Engineer: The target is ArsD, the arsenical resistance operon trans-acting repressor from Eubacteriales.

Its sequence: MGQKLIEIFNLEQAGDQSSKGSCCQSNCGCGSTQSLTIDELVTRFTEKYNRDTEIKVYDITNNNKKEFIDKLNTVFTNNKEKLQISEPNLDFILSKVCPLITVDGRIIGVKTYPDEEELYDAVMTGKKIPTKPNCC

The starting minibinder, 63 residues long: QSLSELLKKAKGEKRIVVIQAIYLLQFLRAWRREAGEGEEEEEAEEKEEREIISFAQSYLSSQ

Computed backbone of the complex, before any changes:
């Protein structure tokens, strides 16, 4: 049995995200049950489950933009999707699909922030993680 | 305004952007069905479609 490779294609958010939350007025305390950030998820997952899995996070930067696009387009192609990202639509498409999570190249999450247990269950069972709603 | 109507108006390199907007909408809708969503899914799908159409319209109007 081989180790599973988890890849997360992440769009780093600005520091003032969600202060205009659509479902509730965010005031420091919106949603006492907040979703984990990707950094928090990776930290918790790695500490708890690192023997069966490897996790890599790809954050897009100006220096890696082409490589990021190429990797993500390969994921779409391997999952039989016609969608292909290029620079004119990059920011928009990433805003709709990231964080995107794969296991051995197979998409298991789209625009979702699971906790470490949800991620592990999806990785090990092959189930798909629902798109998470916003904080409210 | 539908993506298919926008596609008829789009020319050259702008057609590629509209085609990819169509594929994005198809991808997101297929994903929601596979992940199993309730009533909130329909409202989210309608919002996604409007946002995708708005992006395509804005792109066609720019440049």
């Amino acid at each position: 049995m081989g180790q599973k490779l988890i890849e997360i294609f992440n769009l780093e958010q600005a520091g003032d995200q969600s202060s205009k939350g659509s479902c509730c007025q965010s005031n420091c305390g919106c949603g006492s049950t907040q979703s984990l950030t990707i950094d928090e998820l990776v930290t918790r997952f790695t500490e708890k489950y690192n023997r069966d899995t490897e996790i890599k996070v790809y954050d897009i930067t100006n220096n890696n933009k082409k490589e990021f696009i190429d990797k993500l387009n390969t994921v779409f192609t391997n999952n039989k999707e016609k969608l292909q990202i290029s620079e004119p639509n990059l920011d928009f498409i990433l805003s709709k699909v990231c964080p995107l999570i794969t296991v051995d190249g197979r998409i298991i999450g789209v625009k979702t922030y699971p906790d470490e247990e949800e991620l592990y269950d999806a990785v090990m069972t092959g189930k798909k993680i629902p798109t998470k709603p916003n904080c409210c | 305004q539908s993506l298919s109507e926008l596609l008829k108006k789009a020319k050259g390199e702008k057609r590629i952007v509209v085609i990819q907007a169509i594929y994005l909408l198809q991808f997101l809708r297929a994903w929601r069905r596979e992940a199993g969503e309730g009533e909130e899914e329909e409202e989210a799908e309608e919002k996604e479609e409007r946002e995708i159409i708005s992006f395509a319209q804005s792109y066609l109007s720019s440049q």

Where do they meet?

Analyst: On a hydrophobic patch edged by charged residues and loops. Every structure and binding change here is a computational prediction, unconfirmed by measurement. Binder L24 lies against target L83, F92, I93 and K96, binder F27 against target F76, E81, V97, I107 and V110, and binder W31 along the target's I107 to V110 strand. Throughout, residues numbered above 63 are the target's, and the others we name are the binder's.

Engineer: Each round is compared with the baseline, the best design so far. Do W31Y, E37Q and F55W weaken or strengthen binding?

Analyst: They strengthen predicted binding, and all enter the baseline. Y31 keeps tryptophan's packing and adds hydrogen bonds to the backbone of I108, G109 and I129. E37 only grazes P130 and T131, whereas Q37 rests on them and hydrogen-bonds to T131. W55 covers N89 and F92, like phenylalanine. The new bonds may help, but no substitution is isolated.

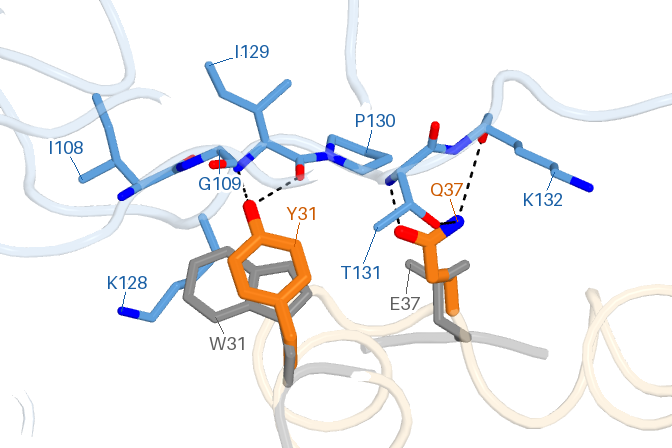
W31Y and E37Q near target I108, G109, I129 and T131, with old side chains gray, new ones orange and target residues blue. The close-ups each come from a single predicted structure, whose polar contacts are dashed; the text counts only contacts that most of the models share.

Engineer: Do Q20N, A30R and K47R make a better or worse binder?

Analyst: Neither; it is predicted to be comparable, so the baseline stays. The shorter N20 keeps the hydrogen bond to Q84's backbone but loses packing on L83 and Q84. R30 gains a salt bridge to E81, possibly compensating, while position 47 stays clear of the target.

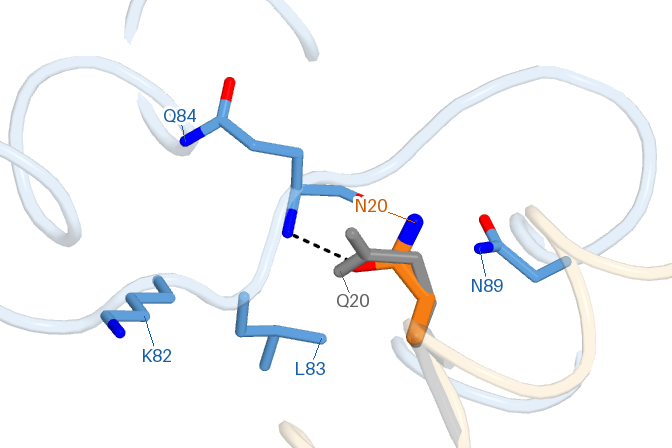
Q20N beside target L83 and Q84.

Engineer: Determine whether binding rises after Q20V, L24E and E51Q.

Analyst: No, predicted binding falls sharply. E24 loses L83 and puts a charge against hydrophobic F92 and I93, which is probably costly. V20 gives up the Q84 bond and touches N89 instead, while Q51 trades the K96 salt bridge for a hydrogen bond.

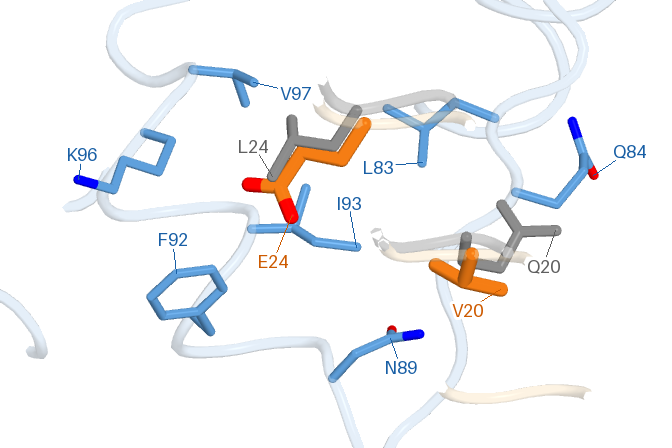
L24E and Q20V among target L83, Q84, F92 and I93.

Engineer: What is your best estimate for Y23L, Q37S and Y59L?

Analyst: They weaken binding, by this estimate. S37 appears too short to reach P130 and T131, and L59 only brushes P88, where the tyrosine ring rests. L23 still meets K82 and L83.

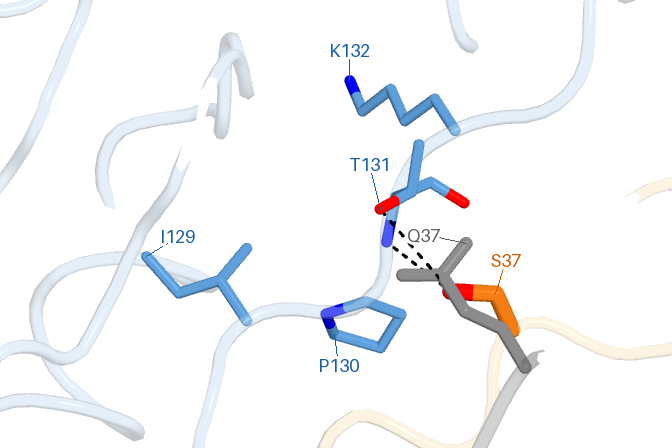
Q37S near target P130 and T131.

Engineer: Do V17I, R32S and E51Q weaken or strengthen binding?

Analyst: Neither; predicted binding is steady. I17 reaches P88 more fully, S32 loses a faint T131 contact, and Q51 again hydrogen-bonds to K96. That salt bridge seems dispensable, which points to L24E or Q20V for the earlier sharp fall.

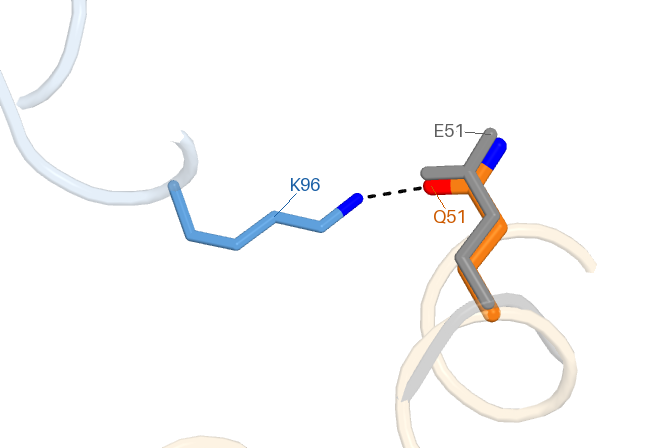
E51Q beside target K96.

Engineer: Is the binder better or worse with E48D, E51N and I52L?

Analyst: Worse, as modelled. N51 hardly reaches K96, though D48 takes over the salt bridge and L52 still touches F92. These contacts don't clearly explain the decline.

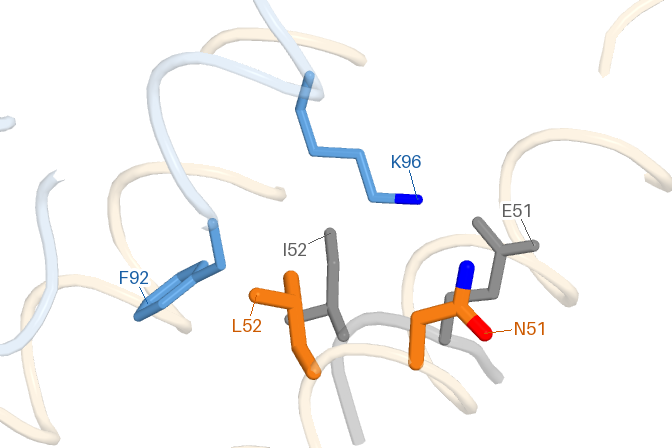
E51N and I52L near target F92 and K96.

Engineer: Does binding rise after Y23Q, F27I and Q37L?

Analyst: No, it is predicted to fall steeply. I27 loses V97, I107 and V110, suggesting that this pocket needs a ring's reach. L37 loses P130 and the T131 hydrogen bonds, while Q23 keeps its neighbours. Each may contribute.

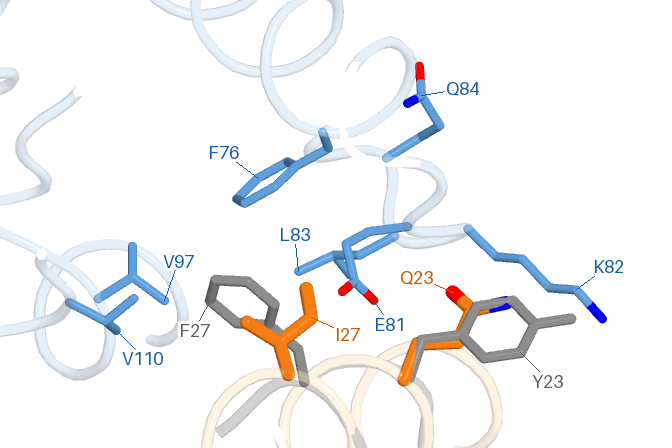
F27I and Y23Q among target F76, K82, L83, V97 and V110.

Engineer: Would you estimate that I19M, Y31E and Q37M strengthen, weaken or preserve binding?

Analyst: They preserve it, by this prediction. E31 loses tyrosine's backbone bonds and much of its packing, and sits near like-charged E81, but a new salt bridge to K128 may compensate. M37 lies on P130 and T131 without hydrogen bonds. Position 19 remains out of contact.

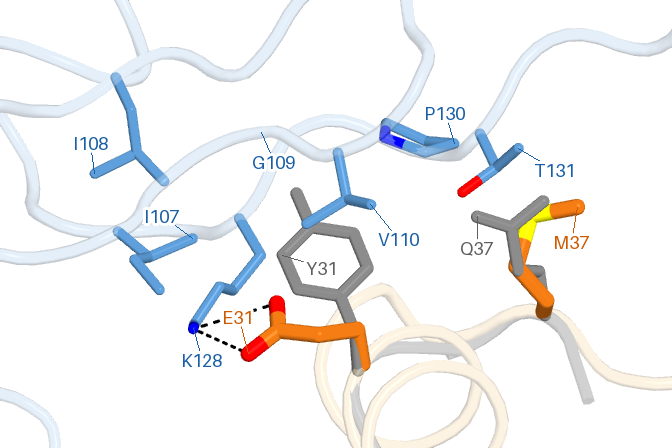
Y31E and Q37M near target V110, K128, P130 and T131.

Engineer: Do L28P, Q37N and A44V weaken or strengthen binding?

Analyst: They weaken computed binding. P28 loses light contacts with K96, V97 and V110, and proline may distort the binder's second helix, which carries much of the interface. N37 retains the packing and the bond to T131's backbone, but not to its side chain. Position 44 touches no target residue.

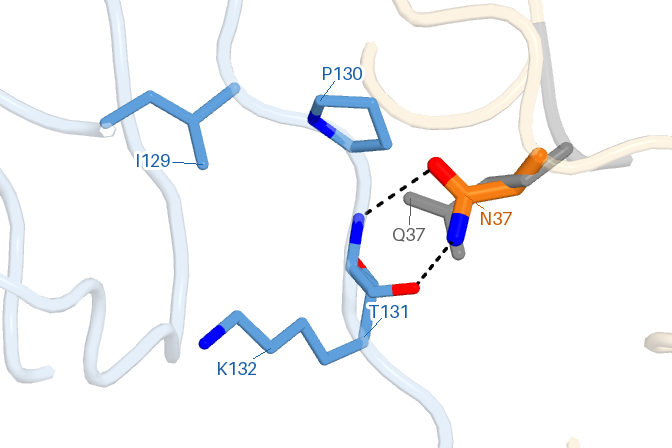
Q37N beside target P130 and T131.

Engineer: Do Y23L, F27W and K47R give a better or worse binder?

Analyst: A worse one, in the prediction. W27 keeps phenylalanine's partners and adds L100, but Y31 loses I107, so the larger ring may crowd the pocket. Position 47 remains uninvolved. L23 keeps its contacts, although losing the tyrosine could also matter.

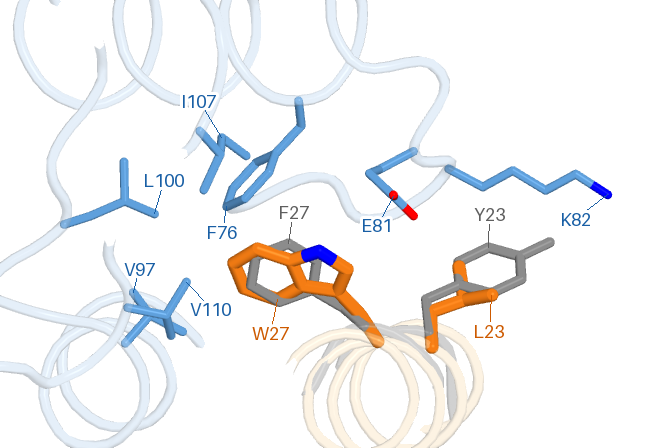
F27W and Y23L among target F76, K82, L100 and I107.

Engineer: Determine whether binding rises after Y31F, I53V and S61A.

Analyst: No, predicted binding stays flat. Without the hydroxyl, F31 loses the backbone bonds but keeps most packing, and E34 loses its salt bridge to K128. Positions 53 and 61 lie outside the interface. The ring alone seems adequate here.

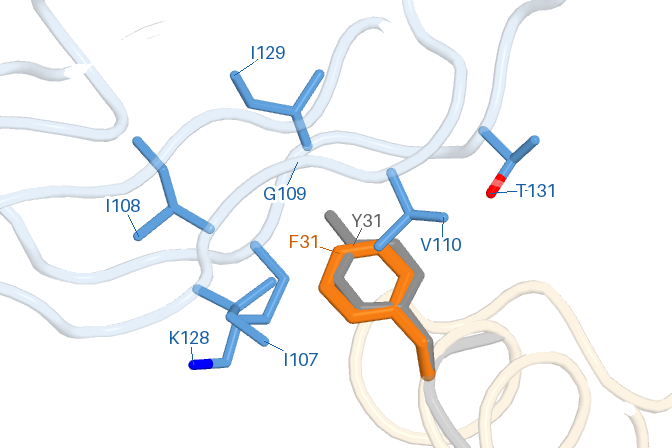
Y31F against target I107 to V110 and I129.

Engineer: What is your estimate for Q20N, Y23R and Y59F?

Analyst: Binding is expected to weaken. N20 loses the Q84 bond this time and only skims that loop. R23 still meets K82 and L83, perhaps unfavorably given the lysine's positive charge. F59 keeps P88.

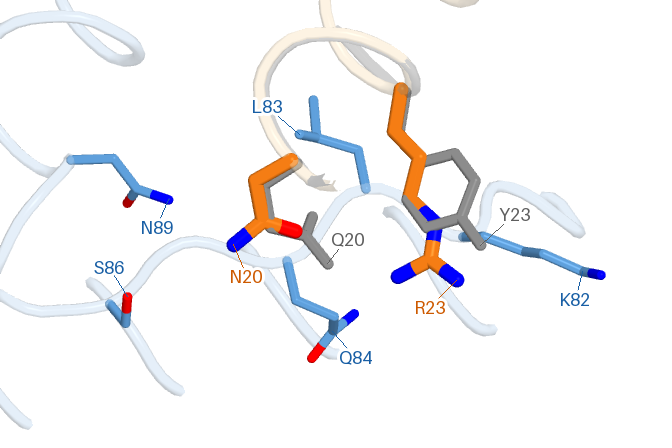
Q20N and Y23R near target K82, L83 and Q84.

Engineer: Do Q20R, R32Y and W55M weaken or strengthen binding?

Analyst: They weaken modelled binding. R20 keeps Q84 but loses L83, and Y32 settles on T131 while Y31 loses packing on I107 and I108. M55 still touches N89 and F92, without a ring's broad face. Poorer packing is a plausible cause.

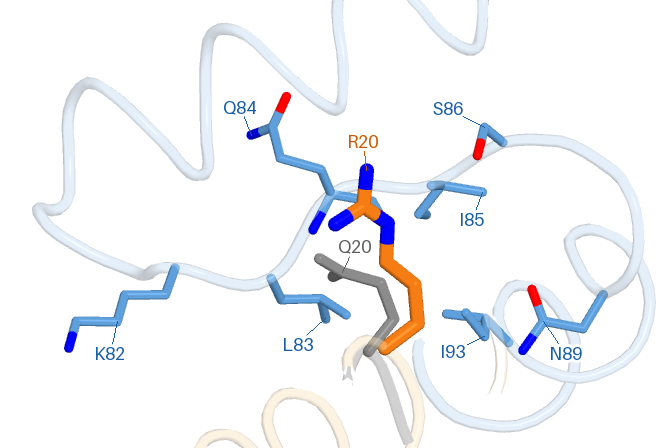
Q20R beside target L83 and Q84.

Engineer: Is the binder better or worse with Y23W, R32K and E41D?

Analyst: It is predicted to be worse. W23 retains K82 and L83, while K32 and D41 lose only glancing contacts with T131 and P133. Q20 even gains hydrogen bonds, so the contacts leave this unexplained.

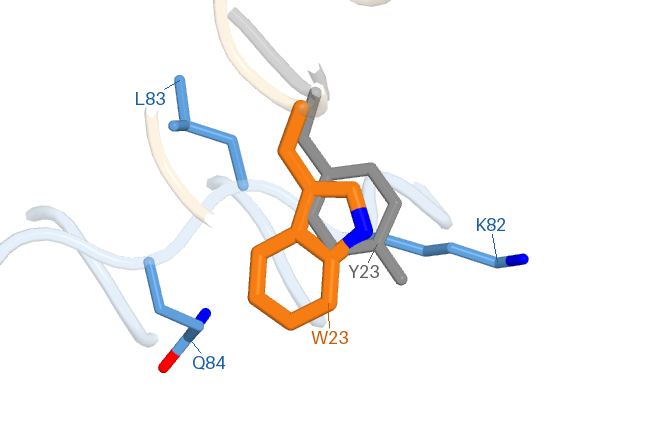
Y23W beside target K82 and L83.

Engineer: Does binding rise after Y23H, Y31F and E40L?

Analyst: No, computed binding stays level. H23 keeps its packing and adds a hydrogen bond to K82's backbone, F31 again sheds tyrosine's bonds, and position 40 stays off the target. The hydroxyl at 31 again looks optional.

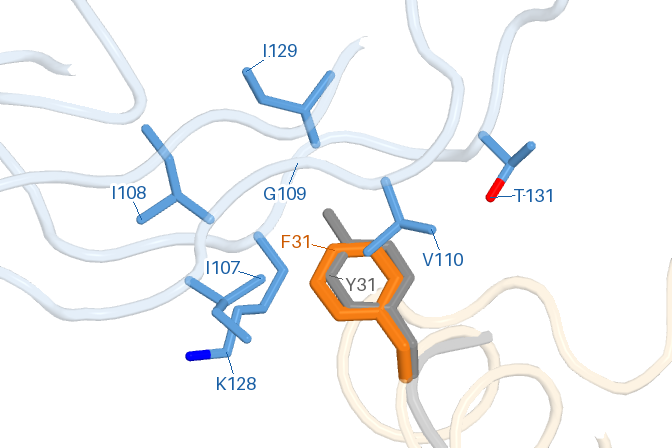
Y31F near target I108, G109 and I129.

Engineer: Would you estimate that A21I, I52M and Q63N strengthen, weaken or preserve binding?

Analyst: They strengthen it, by this prediction, and all join the baseline. Unlike alanine, I21 reaches F92 and I93, plausibly filling a hydrophobic gap. M52 keeps F92, and position 63 makes no contact. Nearby, V17 gains packing and a backbone hydrogen bond with N89, and W55 reaches P88. The credit cannot be divided among the substitutions.

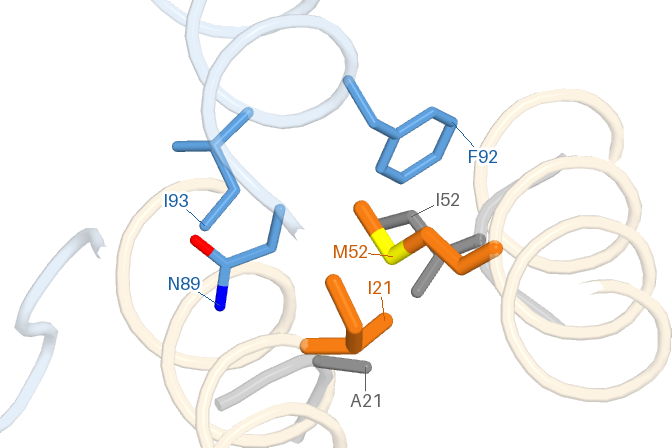
A21I and I52M near target N89, F92 and I93.

Engineer: Do L28D, Y31Q and Y59F weaken or strengthen binding?

Analyst: They weaken predicted binding. Q31 retains only V110, with neither a ring's packing nor glutamate's salt bridge. D28 loses leucine's light contacts and brings charge near the hydrophobic patch, which may add a penalty. F59 stays on P88.

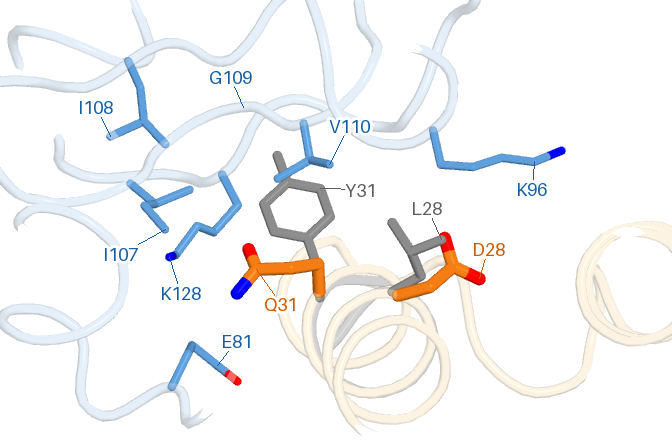
Y31Q and L28D near target K96, V110 and K128.

Engineer: Do Q20N, E41A and K47R make a better or worse binder?

Analyst: A better one, as modelled, and it becomes the baseline. N20 holds Q84 as glutamine does, A41 drops a faint T131 contact, and R47 brushes N134. Elsewhere F27 regains L83, while Y31 bonds to G109's backbone and rests on I129, so the benefit may be indirect.

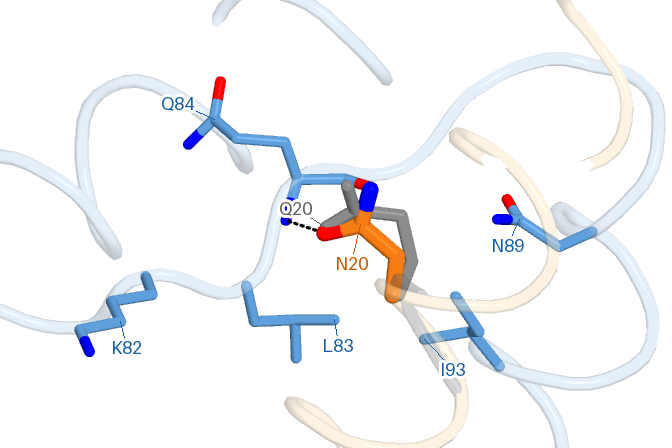
Q20N near target L83, Q84 and N89.

Engineer: Determine whether binding rises after I19M, N20Q and Q37M.

Analyst: No, predicted binding stays flat, and the baseline stands. Q20 keeps the Q84 bond, M37 keeps the packing without the hydrogen bonds, and position 19 remains uninvolved. Either amide seems to serve at 20.

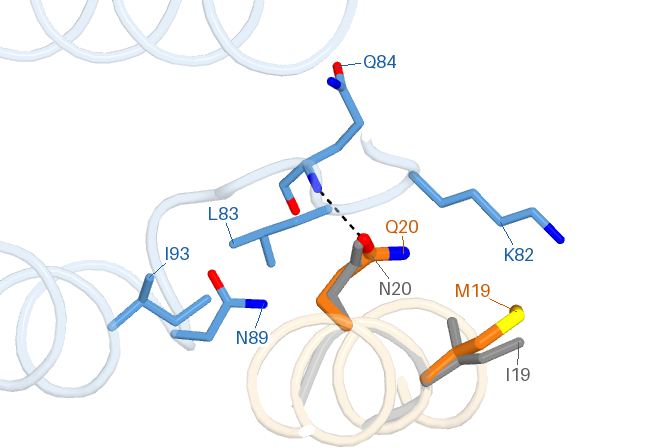
N20Q and I19M with target L83, Q84 and N89.

Engineer: Which design comes out best overall?

Analyst: The one carrying Q20N, A21I, W31Y, E37Q, E41A, K47R, I52M, F55W and Q63N. It is predicted to bind far better than the start, with a confidently modelled interface.

Its sequence: QSLSELLKKAKGEKRIVVINIIYLLQFLRAYRREAGQGEEAEEAEEREEREMISWAQSYLSSN

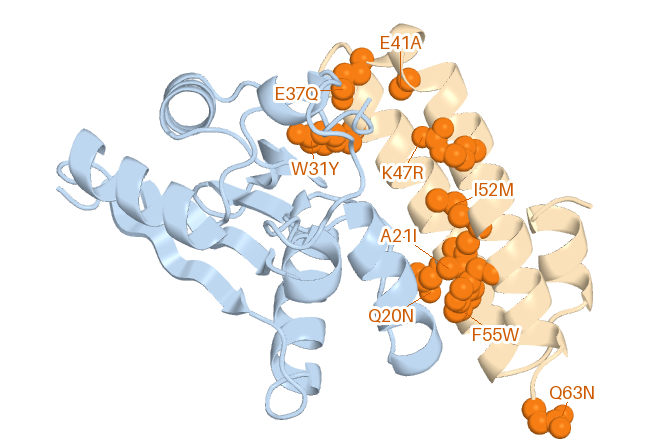
The final complex, with the target pale blue, the binder pale orange and side chains that differ from the start as orange spheres.

Engineer: What does this target want from a binder?

Analyst: Because substitutions come in groups, the lessons are inferences. The predictions favor a helix with a hydrophobic face: I21 and L24 against target F92 and I93, and phenylalanine at 27 between F76, V97, I107 and V110. At 31 they favor tyrosine or phenylalanine along the target strand, although glutamate paired with K128 is tolerated.

Around that core, they favor an amide at 20 bonding to Q84's backbone, tyrosine or histidine at 23, and glutamine or methionine at 37 to span P130 and T131. M52, W55 and Y59 cover the target's P88, N89 and F92, while glutamate or glutamine at 51 reaches K96.

They disfavor designs with charge at 24, isoleucine or tryptophan at 27, proline or aspartate at 28, or a shortened side chain at 37. Extra contacts alone do not ensure stronger predicted binding.